Side-chain replacements in a minibinder for ribosomal protein uS19

A tyrosine, two places along a strand from a proline, is the landmark of this site on small ribosomal subunit protein uS19. Facing it is a 66-residue minibinder made of two helices joined by a loop.

The target sequence is: MARSLWKGPFVDGYLFKKAEAARGSSRSEVIKIWSRRSTILPQFVGLTFGVHNGQKHIPVYVTEEMVGHKFGEFSPTRTFPGHAADKKAKRR

The starting binder sequence is: MLEELEFLLAKAENPYEIVLEMYETELRDPRLSTAAERRAVRFSLRMMRREIRRLRRRVRRARRQQ

Structure prediction before any mutation:
């Protein structure tokens, strides 16, 4: 039975496989992911992810303070002109 | 244990070298990145260096206890 309190984090399944491979290897790589919506889990701490922001993979080194947040929070989207109205009264 | 610490140190150094190269070749150019992107990567580089320094100190300490 699903309850209204069901609040499990979303994590794309392929992340577990990539993270485990990196943890077991002496040659850890920047782990390229597109899953901005996935929650950062404690087991990801110390790994480096390349989190796609629509243009490129931004390297994000996962710290303990990031656990519980989503990967996308640390990979800024670069499209600034799409928000040109963002309170730039003085600016240019 | 020393073996584990040396393994962890190698694991930390490899991605740091990759990210540093990416920064120097792709992200440093303001035509190819935004200030927010560069700030995010610099933060990652700083945290990686901090961890590498911590591991190096632990390795040195473990070697003296051998």
């Amino acid at each position: 039975m699903a309850r209204s309190l069901w609040k499990g984090p979303f994590v794309d399944g392929y992340l577990f496989k990539k993270a485990e491979a990196a943890r077991g290897s002496s040659r850890s790589e920047v782990i390229k992911i597109w899953s901005r919506r996935s929650t950062i889990l404690p087991q990801f701490v110390g790994l480096t992810f390349g989190v796609h922001n629509g243009q490129k993979h931004i390297p994000v080194y996962v710290t303990e303070e990031m656990v519980g947040h989503k990967f996308g929070e640390f990979s800024p989207t670069r499209t600034f002109p799409g928000h040109a109205a963002d309170k730039k009264a003085k600016r240019r | 244990m020393l073996e584990e610490l040396e393994f962890l140190l190698a694991k930390a150094e490899n991605p740091y070298e990759i990210v540093l190269e990416m920064y120097e070749t792709e992200l440093r150019d303001p035509r190819l990145s935004t200030a927010a992107e560069r700030r995010a990567v610099r933060f990652s580089l700083r945290m990686m260096r901090r961890e590498i320094r911590r591991l190096r100190r632990r390795v040195r300490r473990a070697r003296r206890q051998q």

All structures and binding effects described here are inferred by computation, and none is observed in an experiment. Each design makes one replacement in the template, meaning the best binder so far, and is compared with it.

1. Does S44->V weaken or strengthen the predicted grip on the target? In the template, S44 on the binder's second helix hydrogen-bonds to the backbone of target P59 and Y61. The replacement weakens the modelled grip greatly, and the binder can no longer be placed on the target with confidence. Valine has no hydroxyl and branches close to the main chain, so it probably gives up the hydrogen bonds while crowding the target strand.

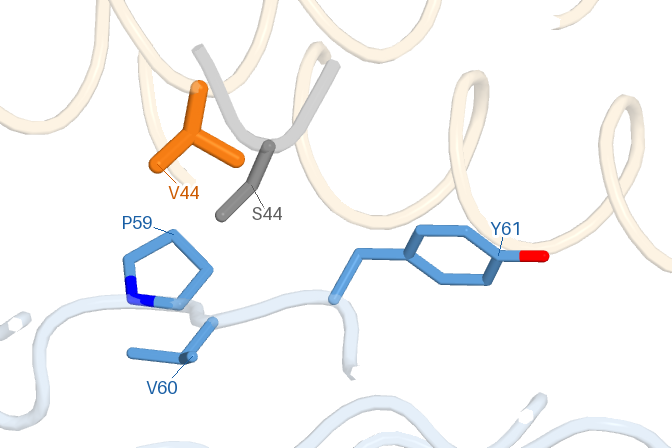
Binder S44->V beside target P59, V60 and Y61, with the old side chain in gray, the new one in orange and target residues in blue. Throughout, dashed lines are the polar contacts of just the one model drawn; some don't hold up in repeat predictions, and the text doesn't count them.

2. After M1->S, which replaces a first residue that has no lasting contact with the target, is the binder expected to attach better? Yes, it is predicted to attach better, and this design becomes the template. S1 makes no stable contact either, so the interface does not explain the gain.

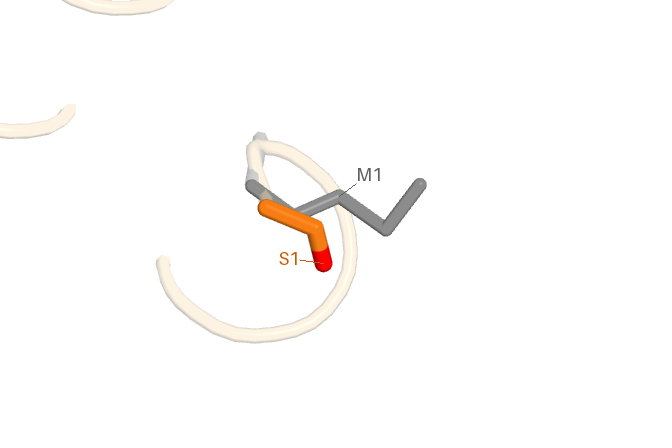
Binder M1->S, with no target residue near enough to be drawn.

3. Is predicted binding diminished by R39->S, at a second-helix position that does not steadily touch the target? No, computed binding is about the same, and the template keeps R39. The serine also finds no partner, which suggests that this position contributes little to the interface.

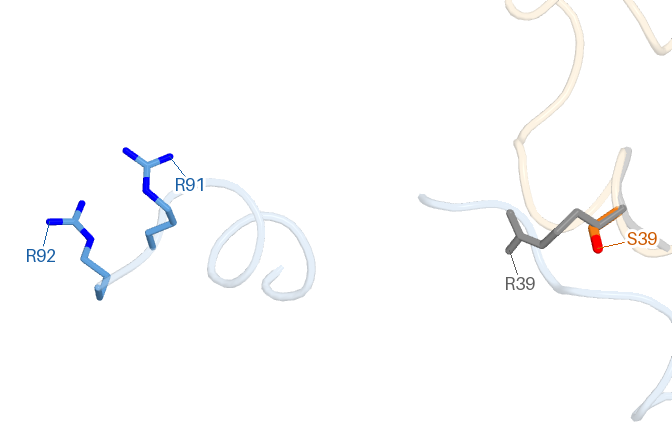
Binder R39->S, shown with target R91 and R92.

4. V19 on the binder's first helix rests against target P59. Does V19->L loosen or tighten the modelled grip? It loosens it severely in the prediction, and no reliable bound arrangement emerges. Leucine is also hydrophobic but reaches farther than valine, so a likely reason is that the space against the proline ring is too shallow for it.

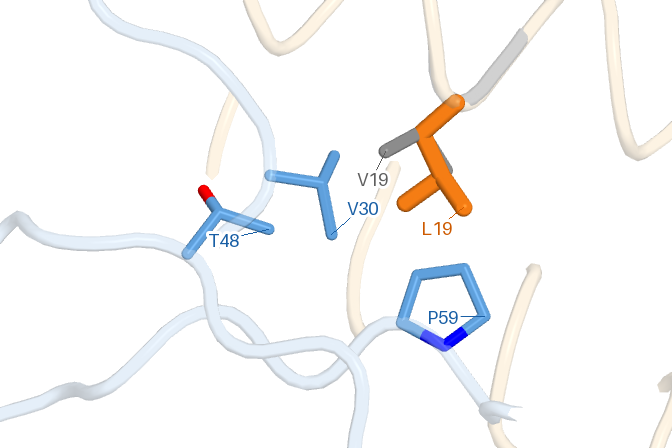
Binder V19->L, laid onto the template's pose, with target V30, T48 and P59.

5. Does the modelled binder attach better after A36->I, where the alanine near the start of the second helix lies against target P76? No, it is predicted to attach far less well. I36 still touches P76, and binder K11 adds a contact with target S28, so the contacts alone do not account for the drop. The bulkier side chain may keep this end of the helix from sitting close to the target loop.

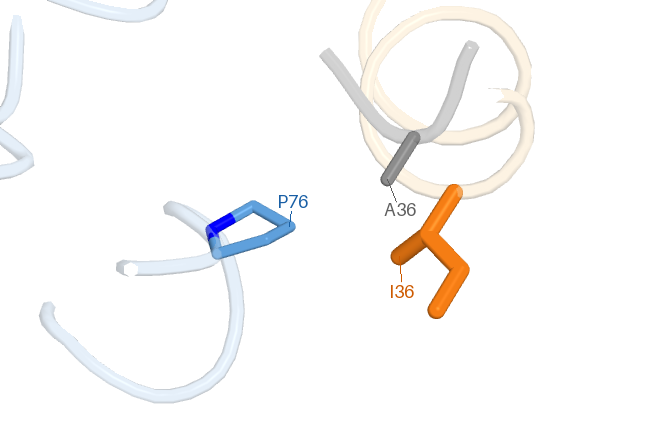
Binder A36->I beside target P76.

6. Is computed binding diminished in the R39->A design, which removes an arginine with no regular partner on the target? No, predicted binding is essentially undiminished, and the template stays as it is. A39 does not engage the target either. With serine and alanine both tolerated, the arginine's length and charge appear dispensable.

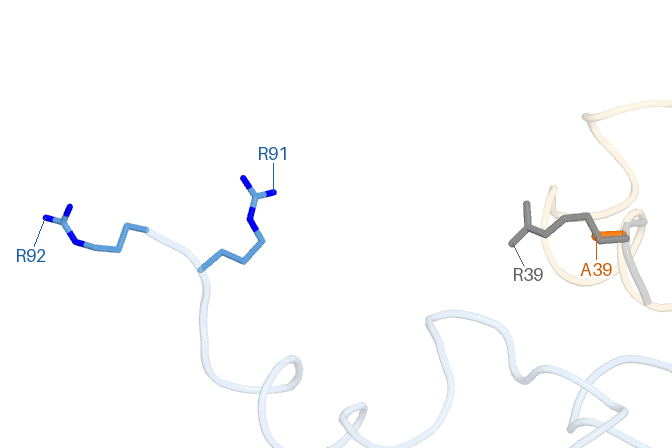
Binder R39->A, shown with target R91 and R92.

7. Does S44->Y, replacing the serine that bonds to the backbone of target P59 and Y61, weaken or strengthen the expected grip? It weakens the predicted grip sharply, leaving no trustworthy placement of the binder. Tyrosine has a hydroxyl too, but carries it at the far end of a large ring. It probably can neither fit where serine sits nor reach the same backbone atoms.

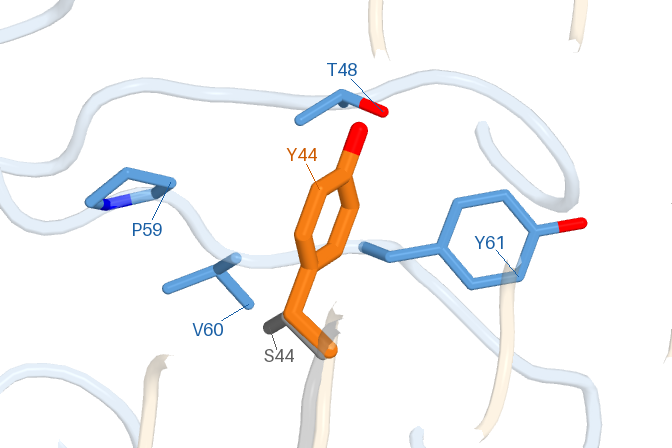
Binder S44->Y, laid onto the template's pose, with target T48, P59, V60 and Y61.

8. P15 on the binder's first helix touches target S28. After P15->M, is the binder predicted to attach better than before? Yes, computed attachment improves, and M15 joins S1 in the template. The methionine keeps the contact with S28 and extends across target E29, V30 and T48. Its long, flexible side chain likely covers surface that proline cannot reach. Removing a proline may also steady the helix, though this design cannot separate the two effects.

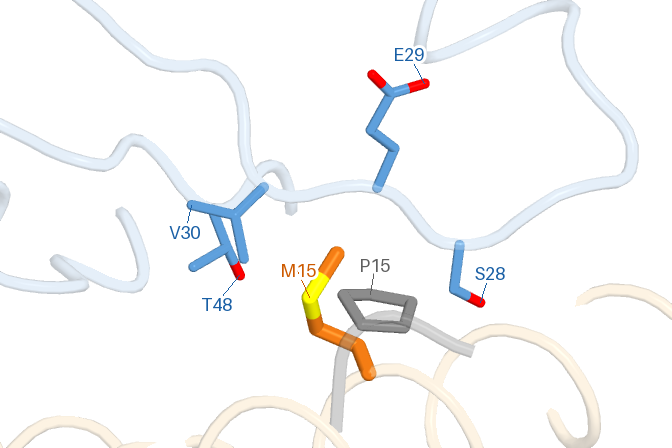
Binder P15->M with target S28, E29, V30 and T48.

9. Does R31->Y, at a binder loop position with no persistent target contact, diminish predicted binding? No, modelled binding stays about level, and the replacement is not carried forward. The tyrosine makes no lasting contact, so its ring seems to have nothing to settle against.

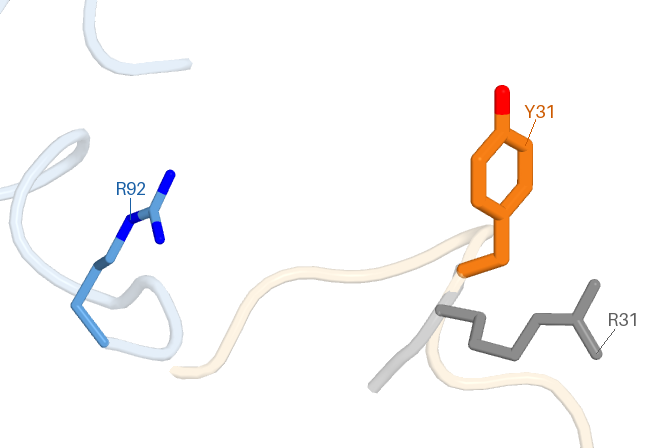
Binder R31->Y, shown with target R92.

10. In the template, binder S44 lies against target Y61 and bonds to the backbone of P59 and Y61. Does S44->E weaken or strengthen the computed grip? It weakens the predicted grip by a wide margin. E44 keeps a hydrogen bond to the Y61 backbone and touches target V60, but the bond to P59 is gone. Binder F43 also loses target M66, and binder M47 loses target Y61 and T63. The longer, charged side chain appears to push this stretch of helix away from the target.

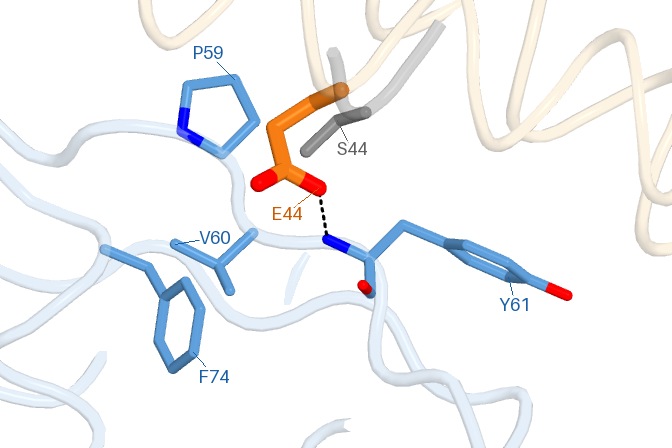
Binder S44->E with target P59, V60, Y61 and F74.

11. E37 on the binder's second helix hydrogen-bonds to target N53, forms a salt bridge with K56 and leans on I58. Is the binder expected to attach better after E37->H? No, it is predicted to attach much less well. Histidine keeps the N53 and I58 contacts but not the salt bridge. Binder M22 parts from target P59, and binder L27 from target K56. A new salt bridge from binder E26 to K56 and a contact from binder E51 to target Y61 do not compensate. Losing the negative charge beside a basic part of the target is a plausible cause.

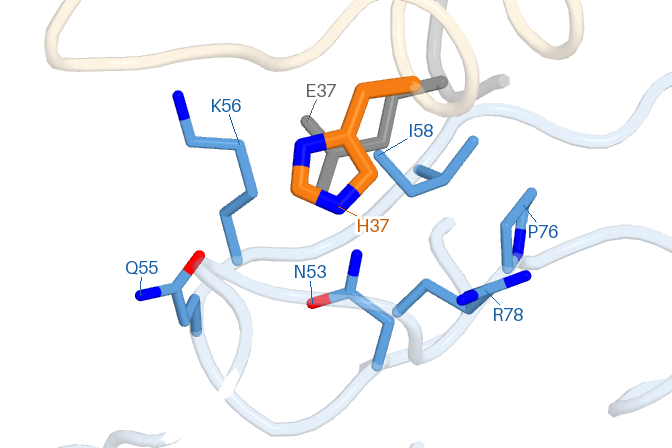
Binder E37->H with target N53, Q55, K56, I58, P76 and R78.

12. Is modelled binding diminished in the R31->G design, where the loop arginine being replaced has no steady hold on the target? No, predicted binding is much as before, and the template keeps R31. Glycine makes no contact of its own, although target R78 gains a hydrogen bond from the backbone of binder L32 and a salt bridge with binder E37. Added contacts need not improve a design, and here a more flexible loop may offset them.

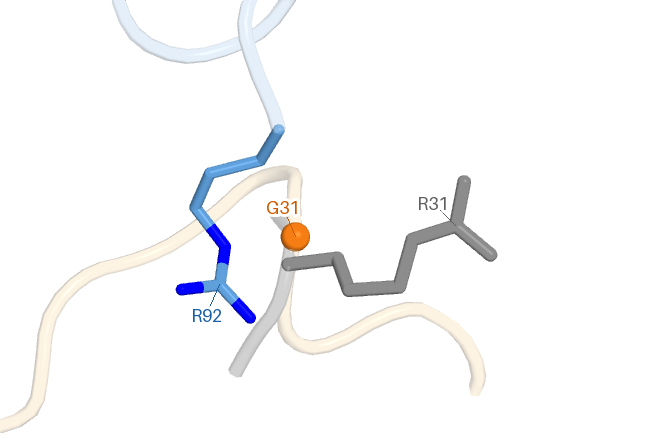
Binder R31->G, shown with target R92.

13. Does A40->W, replacing a second-helix alanine that sits against target P76, weaken or strengthen the predicted grip? It weakens the computed grip, though less drastically than A36->I does. The tryptophan touches target F74 as well as P76, and binder E37 gains a salt bridge with target R78, but binder S44 loses its hydrogen bond to the backbone of target P59. The large ring probably wins its extra contact by displacing the serine one helical turn away.

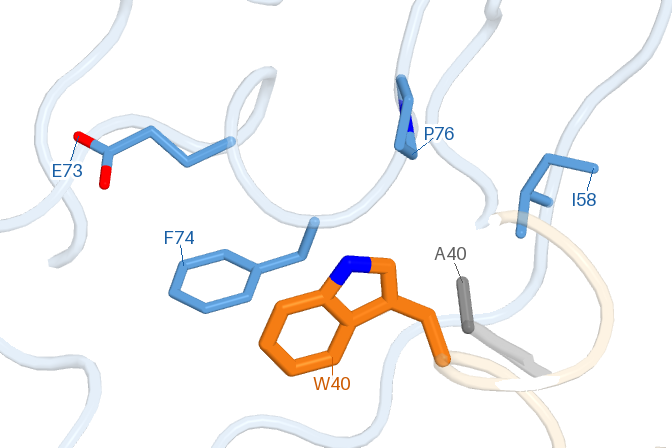
Binder A40->W with target I58, E73, F74 and P76.

14. After E37->D, which shortens the glutamate that meets target N53, K56 and I58, does the modelled binder attach better? No, predicted attachment is far poorer. Aspartate retains the N53 hydrogen bond and the I58 contact, but the K56 salt bridge disappears and binder A40 comes away from target P76. Since the charge is unchanged, reach is the likely problem. Taken with the histidine design, this suggests that the position needs both the charge and the length of glutamate.

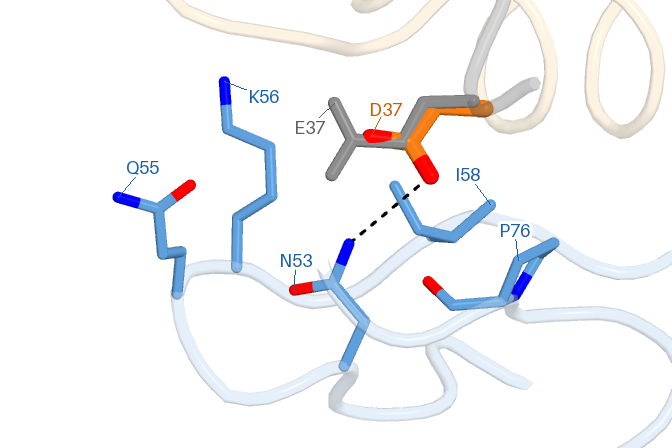
Binder E37->D with target N53, Q55, K56, I58 and P76.

15. Is predicted binding diminished by S44->G, which removes the side chain that touches target Y61 and bonds to the backbone of P59 and Y61? Yes, computed binding is greatly diminished. G44 only grazes Y61, and the hydrogen bonds are lost. Glycine cannot crowd the target, so small size alone is not enough. The serine hydroxyl probably matters in itself, and glycine may also loosen the helix.

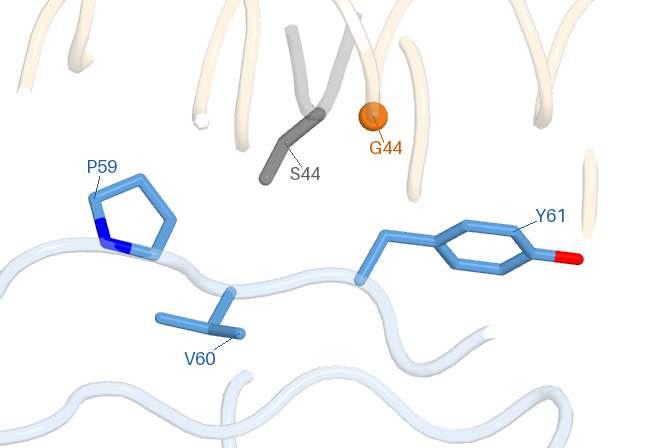
Binder S44->G with target P59, V60 and Y61.

16. E51 on the binder's second helix just brushes target Y61. Does E51->L weaken or strengthen the expected grip? It weakens the predicted grip severely. Leucine makes the same faint contact, and the backbone of binder L32 gains a hydrogen bond to target R78, so the contacts leave this result unexplained. One possibility is that the glutamate helps balance the charge of its own arginine-rich helix.

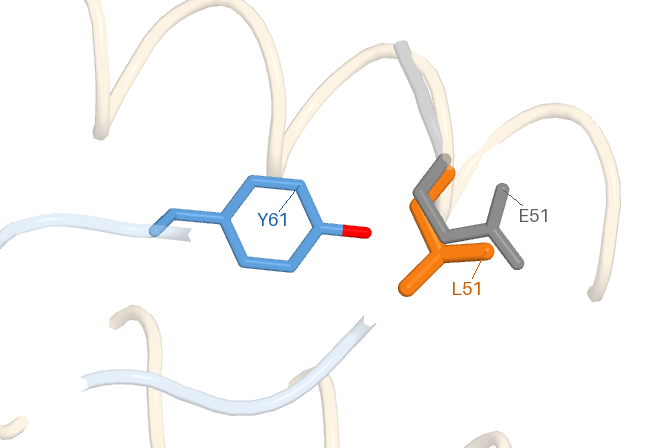
Binder E51->L beside target Y61.

17. L27, near the end of the binder's first helix, lies against target K56. After L27->F, is the binder predicted to attach better? Yes, modelled attachment improves, and F27 enters the template. The phenylalanine touches target I58 and P59 as well as K56. Nearby, the backbone of binder E26 gains a hydrogen bond to K56, while target R78 gains a hydrogen bond from the backbone of binder L32 and a salt bridge with binder E37. The broad ring likely covers the hydrophobic face of the strand more fully and helps seat the adjoining binder loop.

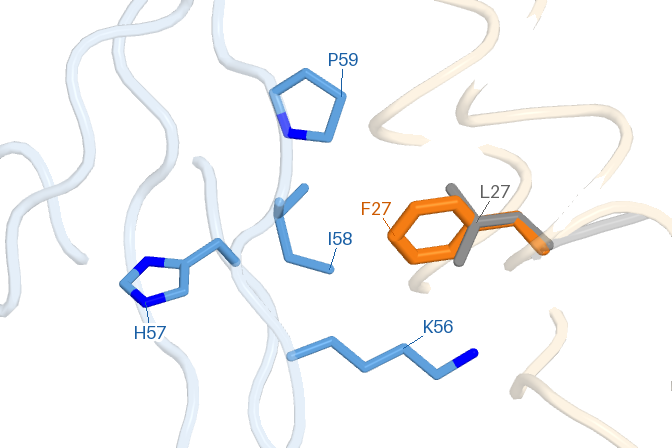
Binder L27->F with target K56, H57, I58 and P59.

The best design overall carries M1->S + P15->M + L27->F. It is predicted to bind far better than the starting binder, and its interface is modelled with confidence.

Its sequence is: SLEELEFLLAKAENMYEIVLEMYETEFRDPRLSTAAERRAVRFSLRMMRREIRRLRRRVRRARRQQ

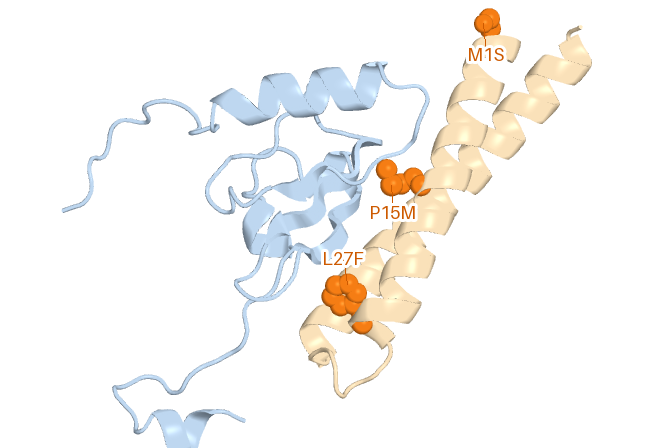
The whole final complex, with the target in pale blue, the binder in pale orange and the side chains that differ from the start as orange spheres.

The predictions favor a binder that fits closely along the target strand from I58 to Y61. At binder position 44 they favor serine, whose short side chain can hydrogen-bond to the strand's backbone; valine, tyrosine, glutamate and glycine all fare far worse. At binder position 37 they favor glutamate over histidine or aspartate, apparently because it reaches both target N53 and a basic residue, K56 in the starting complex and R78 in the final one.

Where the fit seems already close, the predictions favor compact hydrophobic side chains: binder V19 against target P59, and binder A36 and A40 against target P76. Larger hydrophobic side chains are favored at binder position 15, where methionine spans target S28 to V30 and T48, and at position 27, where phenylalanine covers target K56, I58 and P59. Binder F43, M47 and M48 add contacts around target M66, T63, Y61 and T48, although no design tests them.

Binder positions 31 and 39 tolerate the replacements tried, while serine at position 1 and glutamate at position 51 are favored for reasons the contacts do not show. On these predictions, the changes to avoid in the binder are adding bulk at 19, 36 or 40, shortening or neutralizing E37, exchanging E51 for leucine, and giving up the serine at 44.